# Designing a minibinder against a Kyrpidia hemerythrin domain protein

How does a small helical protein cover a surface where aromatic and aliphatic side chains lie among lysine, arginine and glutamate? It has to bury the nonpolar groups while leaving each charge either water or a partner. This is the problem posed by our target, the hemerythrin HHE cation binding domain protein from Kyrpidia.

Target sequence: MSREQWQAVMELTAPEFHTFLLEHRVLAERMEAVRRDRSPELYRLALGELGREIDHHFVHEEKFVLPKVEPYFPSAVAGPAVKLRSEHDLIRRRHREVVAGMDPRAGIGDVAGPWGDAVRLLAYLVLRHIEKEDHYFFPMISRILTPEERAEVAEALARANRKMEKAP

Starting binder: NDEEEKMIKPDKRFVKEALKEISEDDKESIKKLVKKLIKRRREENGDDSDDEAIKKFAKMLIIIVALALKFLLLLP

Predicted structure:
Amino acid sequence: MSREQWQAVMELTAPEFHTFLLEHRVLAERMEAVRRDRSPELYRLALGELGREIDHHFVHEEKFVLPKVEPYFPSAVAGPAVKLRSEHDLIRRRHREVVAGMDPRAGIGDVAGPWGDAVRLLAYLVLRHIEKEDHYFFPMISRILTPEERAEVAEALARANRKMEKAP
Amino acid sequence: NDEEEKMIKPDKRFVKEALKEISEDDKESIKKLVKKLIKRRREENGDDSDDEAIKKFAKMLIIIVALALKFLLLLP
């Protein structure tokens, strides 16, 4: 994504959601690197970073954002929140499968073989998911949600971040 | 307000094609959502609502929601 495209996304998205966009940029850069470079250490780092995003970023979206969006799409068979949850679940499953295919003590699989192909496919799925959220979902909900609903998201994120900082 | 006009301004033909691909049920859902949001915007502005500003807001909102639904729902 070009600098101009990134600046446009940030300008189109309410400030309360900017933390999500910044986390997406970091993860997307790592996923793009996996597609260009077959360094085993890069793959190990990328899978660890994705695991943390699954455990925190996805959960924050699912707990604090998606429930506020759902009431705006009551008659859709598969509304945007349902679709994004489904993509989160697919990414979770693929990540688990990839991690199960490597030796935990060695921390990698064969990057040139089928395991490496699975990691690159997972990276592609993550990149497509981020694109949908950055270019379409977050700009849309920035216009749909009230200032009060957006403030509630910001407050929930702040509380969740303080809890993480104080974890033993 | 000026921030809203800095939104991506998609080509009119692209918007028309996107709206064609949306089912009639989804078009009705978009209309209901946009109508509710316009009503909310007018209540926030009170009697000082500018009809031209509301029409601009409505058009932008239809485009944003239609594009988001197309790309969120159609891509795996």

All structures and outcomes here are in silico predictions, not measurements.

At the start, the binder's helix 3 lies against target Tyr72, Phe73 and Ile144, while its helix 4 runs across target Tyr136 and Met140. Each trial makes one substitution in the parent sequence, meaning the best binder so far.

## 1. p.Phe14Lys

If p.Phe14Lys is applied to the binder, predicted binding stays flat. Position 14 lies in helix 2, where neither side chain keeps contact with the target. That probably explains why trading an aromatic ring for a charge matters so little. The parent sequence is kept.

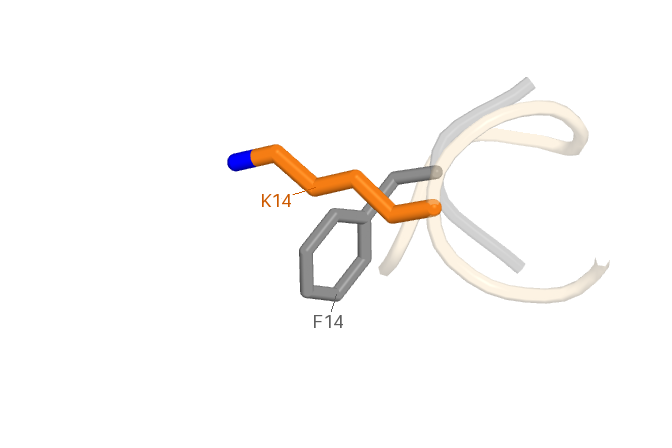
The site of p.Phe14Lys, with the old side chain gray and the new one orange; target residues, blue in close-ups, are too distant to appear. Here and below, any dashes link polar atoms that lie close in one sampled model; the text goes by what most predictions agree on, which may be fewer bonds.

## 2. p.Met7Ala

Next to the parent sequence, the p.Met7Ala variant is predicted to bind about equally well. Met7, in helix 1, rests against target Leu12, whereas the short alanine only grazes target Ala8. The methionine contact appears to be worth little, and the substitution is not adopted.

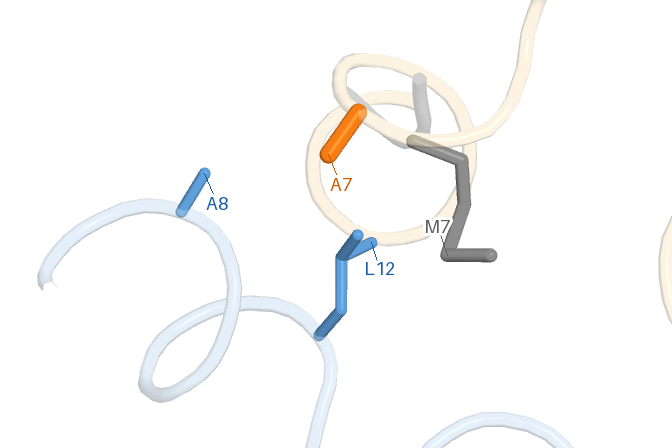
p.Met7Ala near target Ala8 and Leu12, with the old binder laid onto the new pose.

## 3. p.Pro76Ile

With p.Pro76Ile, computed binding comes out about equal to that of the parent sequence. The terminal proline's backbone hydrogen-bonds to target Lys132; isoleucine instead leans on target Glu87 and Leu125.

Nearby, binder Leu73 leaves target Lys83 and binder Leu75 loses its backbone bond to target Lys132, but the backbone of binder Leu74 now bonds to both lysines. The tail seems to exchange one arrangement for an equivalent one. Pro76 stays.

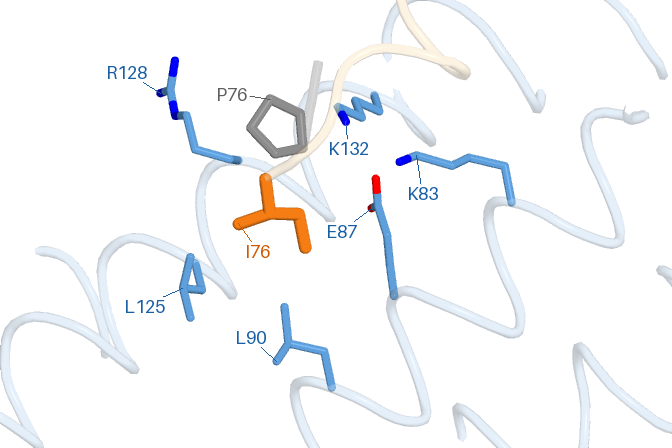
p.Pro76Ile among target Lys83, Glu87, Leu125 and Lys132.

## 4. p.Met7Gln

Under p.Met7Gln, predicted affinity holds steady. Glutamine is similar to methionine in length but polar, and it gives up target Leu12 without finding another lasting partner. As with alanine, the contact looks dispensable. The parent sequence is unchanged.

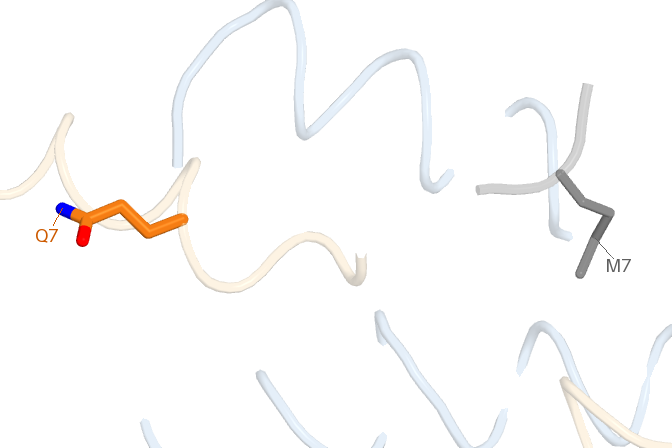
p.Met7Gln, with the old binder laid onto the new pose and no target residue near enough to draw.

## 5. p.Leu37Tyr

If p.Leu37Tyr is applied, binding is expected to fall sharply. Leu37, in helix 3, makes a nonpolar contact with target Ile144. With tyrosine, the binder cannot be placed reliably, so there are no new contacts to interpret. The site may require leucine's particular shape, which a long, rigid phenol cannot imitate. Leu37 is retained.

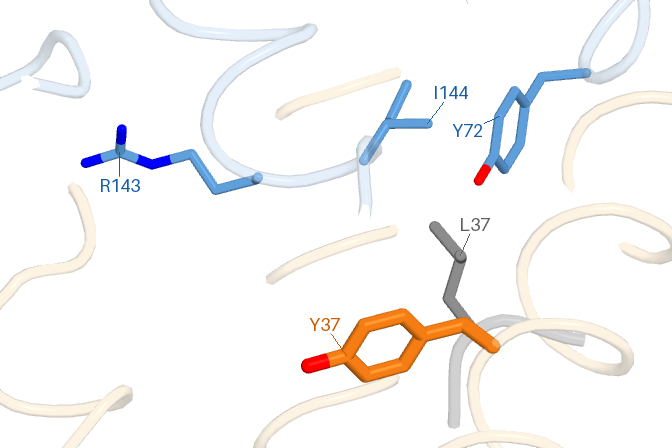
p.Leu37Tyr beside target Tyr72, Arg143 and Ile144.

## 6. p.Arg40Val

Next to the parent sequence, the p.Arg40Val variant is predicted to bind far worse. From helix 3, Arg40 hydrogen-bonds to target Tyr72 and the backbone of target Ile144, and lies against target Thr146. Valine has neither the reach nor the side-chain donors for this, which plausibly explains why no dependable binding arrangement emerges. Arg40 stays.

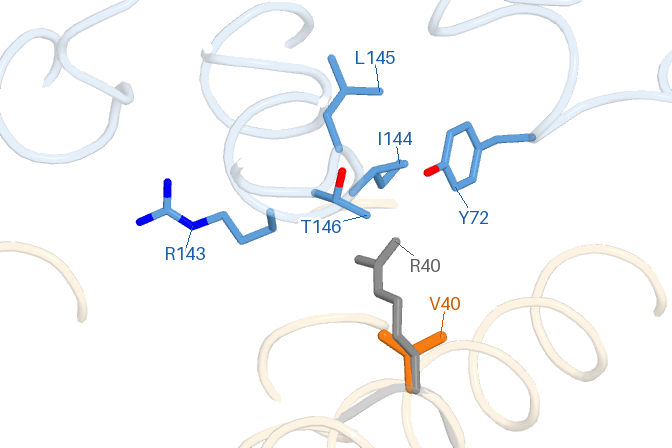
p.Arg40Val laid onto the earlier design's pose, near target Tyr72, Ile144 and Thr146.

## 7. p.Leu67Asn

With p.Leu67Asn, modelled binding comes out much stronger than for the parent sequence. Both side chains sit against target Tyr136 from helix 4. The only addition elsewhere brings binder Glu4 near target Glu11, a pairing of like charges that should not help.

The contacts therefore do not explain the gain, although a small amide might suit the partly polar tyrosine better than leucine does. Asn67 is carried forward.

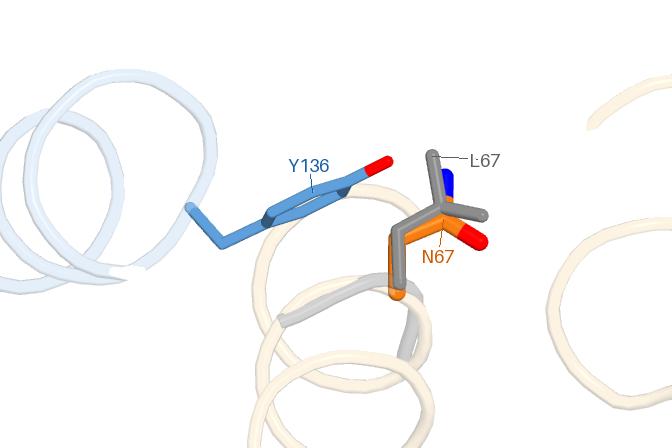
p.Leu67Asn beside target Tyr136.

## 8. p.Ile64Glu

Under p.Ile64Glu, predicted affinity goes down. Ile64, in helix 4, touches target Pro139, Met140 and Arg143. Glutamate keeps only the arginine, with which it forms a salt bridge, while binder Phe71 picks up target Glu131 and Lys132.

A charged group pays to shed its water, and here the new ion pair apparently cannot cover both that cost and the lost nonpolar packing. Ile64 is retained.

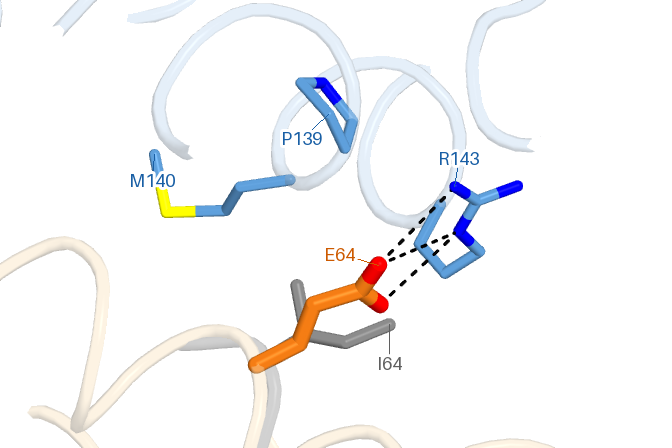
p.Ile64Glu with target Pro139, Met140 and Arg143.

## 9. p.Phe71Leu

If p.Phe71Leu is applied, predicted binding goes up. Phe71, in helix 4, reaches only target Tyr136. With leucine the binder shifts, and the smaller side chain settles among target Pro80, Lys132, Tyr136, Phe137 and Met140, suggesting a hollow that the ring cannot enter.

In helix 3, Asp26 gains a hydrogen bond to the backbone of target Gly79 and a salt bridge to target Lys83, and Leu33 replaces Leu37 against target Ile144. Binder Ile64 leaves target Met140, and binder Glu4 moves away from target Glu11. Leu71 joins Asn67 in the parent sequence.

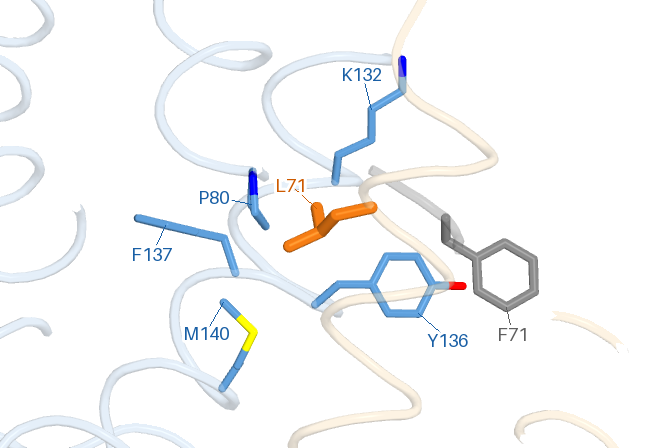
p.Phe71Leu among target Pro80, Lys132, Tyr136, Phe137 and Met140.

## 10. p.Ala68Glu

Next to the parent sequence, the p.Ala68Glu variant is computed to bind far worse. Ala68, in helix 4, meets the ring of target Phe73, while the glutamate variant has no trustworthy placement. A larger, charged group is probably hard to accommodate in this nonpolar spot, though the trial cannot separate size from charge. Ala68 stays.

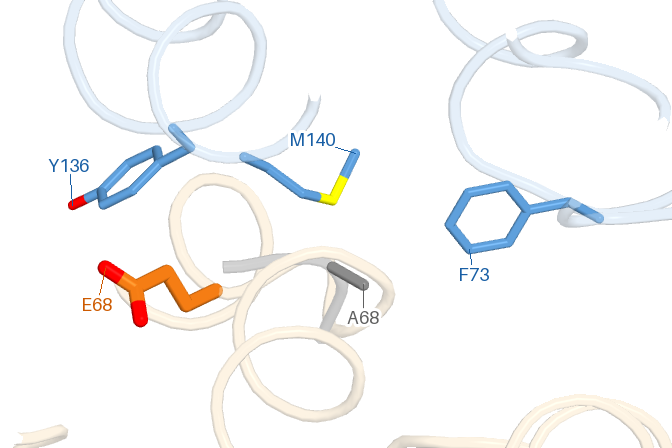
p.Ala68Glu laid onto the earlier design's pose, near target Phe73, Tyr136 and Met140.

## 11. p.Leu33Phe

With p.Leu33Phe, predicted binding comes out weaker than for the parent sequence. Either residue at this helix 3 position touches target Tyr72, Phe73 and Ile144. However, binder Asp26 loses its salt bridge, and binder Leu75 leaves target Lys83 and Leu84.

New backbone bonds from binder Leu71 and Leu75 to target Lys132 and Arg128, respectively, do not appear to compensate, nor does binder Pro76 meeting target Leu125. The ring's shape may disturb the fit farther along the interface. Leu33 is kept.

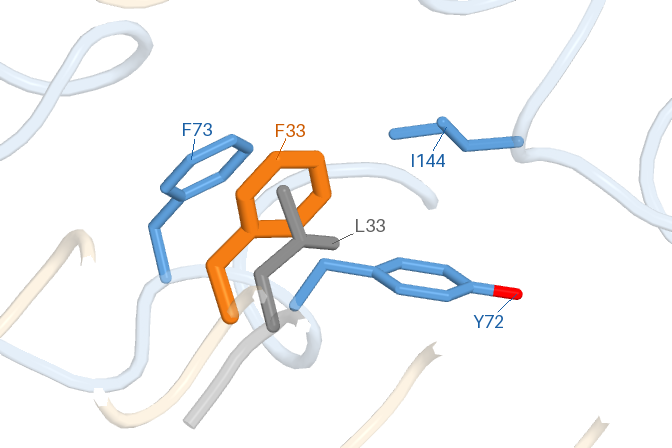
p.Leu33Phe with target Tyr72, Phe73 and Ile144.

## 12. p.Pro76Asn

Under p.Pro76Asn, modelled affinity holds steady. The terminal proline now only brushes target Glu87, and asparagine only brushes target Lys83. Binder Ala68 loses contact with target Phe73 at no evident cost. The chain end again seems tolerant, and the parent sequence stands.

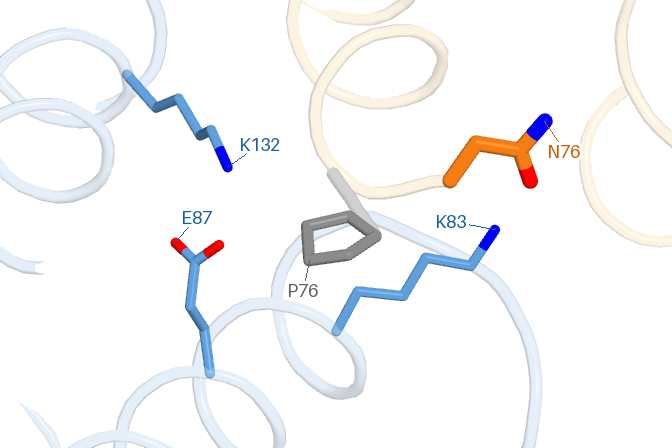
p.Pro76Asn near target Lys83, Glu87 and Lys132.

## 13. p.Ile8Trp

If p.Ile8Trp is applied, binding is expected to stay flat. Ile8, in a loop, has no lasting partner, whereas tryptophan reaches target Leu12, Pro139 and Arg143. Binder Glu3 also meets target Glu4 and Gln5, but binder Glu4 approaches the like charge of target Glu11.

Repulsion may offset the extra packing, or these contacts may simply count for little. The substitution is not adopted.

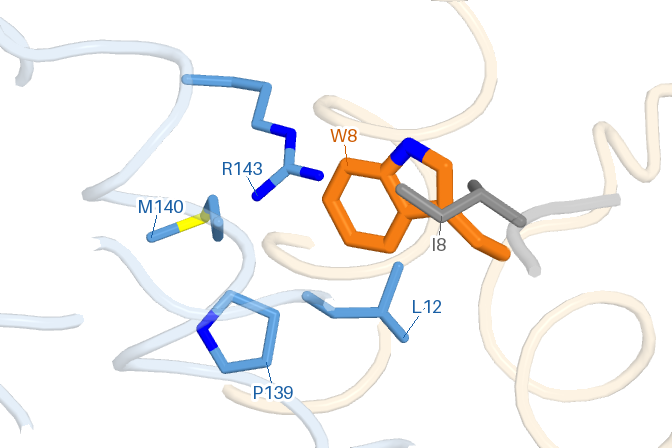
p.Ile8Trp with target Leu12, Pro139, Met140 and Arg143.

## 14. p.Ile63Leu

Next to the parent sequence, the p.Ile63Leu variant is predicted to bind about equally well. Ile63, in helix 4, lies against target Arg143, and leucine lets that contact go. Binder Asp26 also loses its hydrogen bond to target Gly79 while keeping its salt bridge. Neither lost interaction seems essential. Ile63 stays.

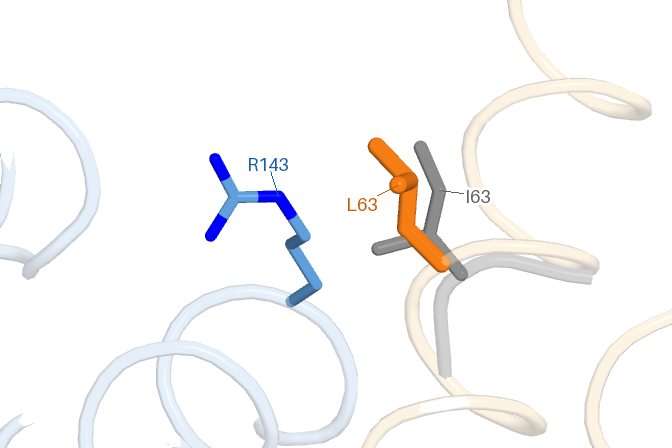
p.Ile63Leu beside target Arg143.

## 15. p.Leu33Ile

With p.Leu33Ile, computed binding comes out weaker than for the parent sequence. Isoleucine still touches target Tyr72, Phe73 and Ile144, but binder Leu37 leaves target Tyr72, and the salt bridge from binder Asp26 to target Lys83 breaks.

Both replacements at position 33 thus keep their local partners and lose the same ion pair. Since isoleucine matches leucine in size, shape is the likelier cause. Leu33 is retained.

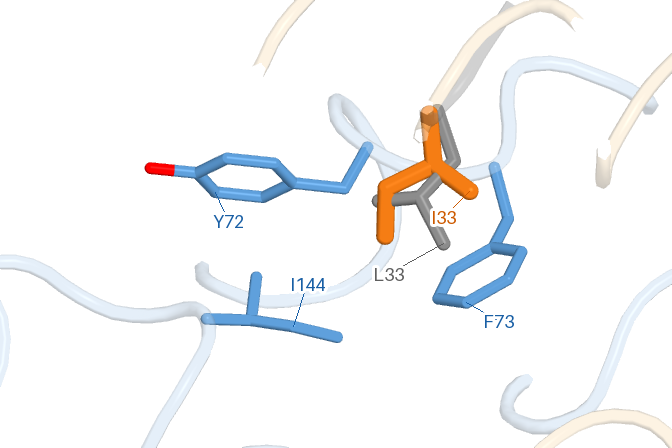
p.Leu33Ile with target Tyr72, Phe73 and Ile144.

## 16. p.Leu37Ile

Under p.Leu37Ile, predicted affinity drops steeply. Leu37 now rests on target Tyr72, but isoleucine meets target Ile144 instead, and the binder shifts. Binder Ile64, Val65 and Ala68 gather on target Met140, while binder Asp26 loses its partners and binder Leu33 leaves target Ile144.

Isoleucine branches closer to the backbone than leucine, which may alter how helix 3 sits. Together with the tyrosine result, this points to a strict shape preference. Leu37 stays.

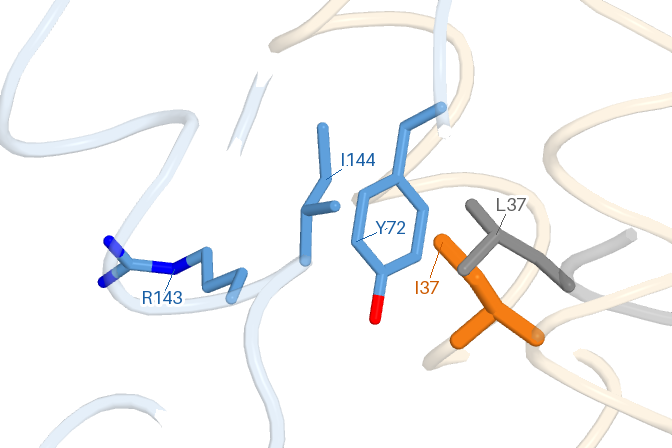
p.Leu37Ile beside target Tyr72, Arg143 and Ile144.

## 17. p.Leu71Ile

If p.Leu71Ile is applied, predicted binding goes down. Isoleucine keeps target Lys132 and Tyr136 but misses target Pro80, Phe137 and Met140. The binder shifts, returning its Leu37 to target Ile144 and its Ile64 and Val65 to target Met140, and its Asp26 disengages.

Like phenylalanine, isoleucine seems unable to fill the hollow as leucine does. Leu71 is kept.

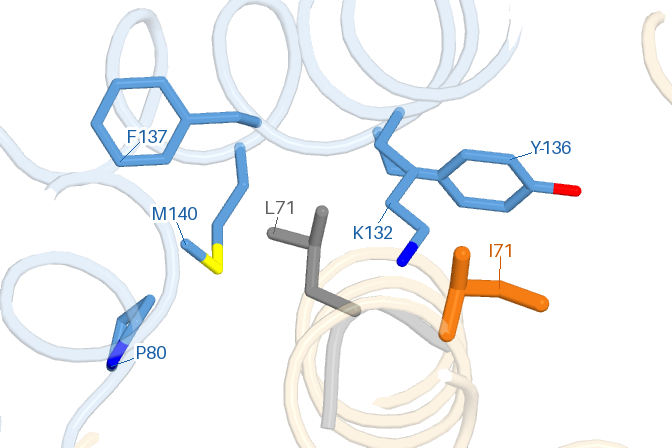
p.Leu71Ile with target Pro80, Lys132, Tyr136, Phe137 and Met140.

## 18. p.Asp26Leu

Next to the parent sequence, the p.Asp26Leu variant is predicted to bind far worse. Asp26, in helix 3, pairs with target Lys83 and the backbone of target Gly79; leucine can form neither bond and finds no steady partner.

The binder shifts, with its Leu33 and Ile64 leaving target Ile144 and its Lys36 leaving target Tyr72. New packing on target Tyr136 and Met140 does not make up the loss. The carboxylate probably helps hold the binder in position, and Asp26 is retained.

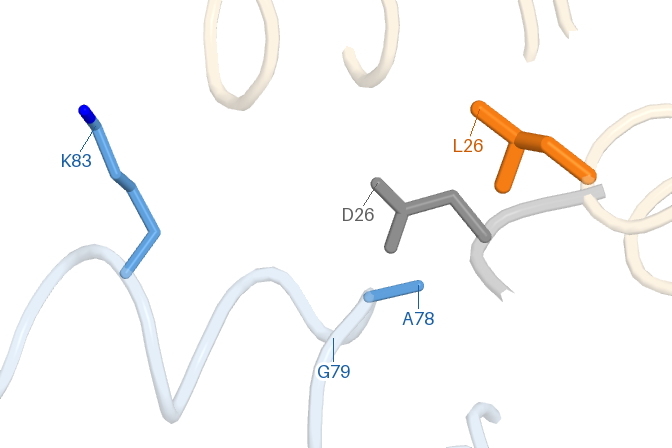
p.Asp26Leu near target Ala78, Gly79 and Lys83.

## What the predictions favor

The best design carries p.Leu67Asn and p.Phe71Leu. It is predicted to bind far better than the starting binder, and its interface is modelled with confidence.

Final binder: NDEEEKMIKPDKRFVKEALKEISEDDKESIKKLVKKLIKRRREENGDDSDDEAIKKFAKMLIIIVANALKLLLLLP

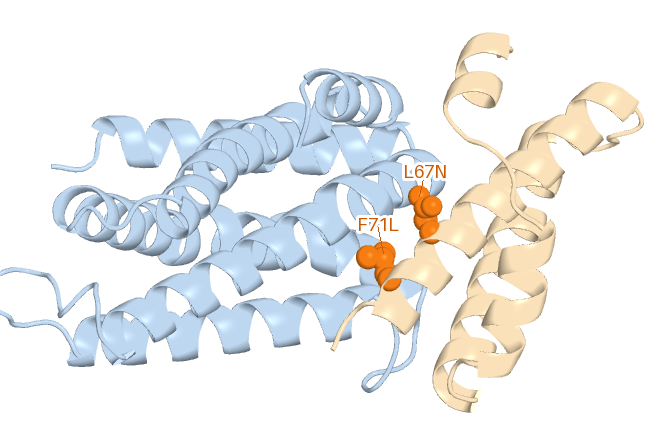
The final complex, with the target pale blue, the binder pale orange and the side chains that differ from the start as orange spheres.

On binder helix 4, the predictions favor leucine at position 71, nested among target Pro80, Tyr136, Phe137 and Met140, and asparagine over leucine at 67, beside target Tyr136. They prefer the nonpolar Ile64 and the small Ala68 to glutamate, even where glutamate gains a salt bridge.

On binder helix 3, they favor a nonpolar middle flanked by polar anchors. Leu33 and Leu37 cover the patch around target Tyr72, Asp26 offers a carboxylate to target Lys83, and Arg40 extends hydrogen-bond donors to target Tyr72 and the backbone of target Ile144.

Binder positions 7, 8, 14, 63 and 76 tolerate the substitutions tried, with no clear gain. The changes to avoid, by these predictions, are making either polar anchor nonpolar, placing glutamate at 64 or 68, and exchanging the leucine at 33, 37 or 71 for an aromatic residue or even for its isomer, isoleucine.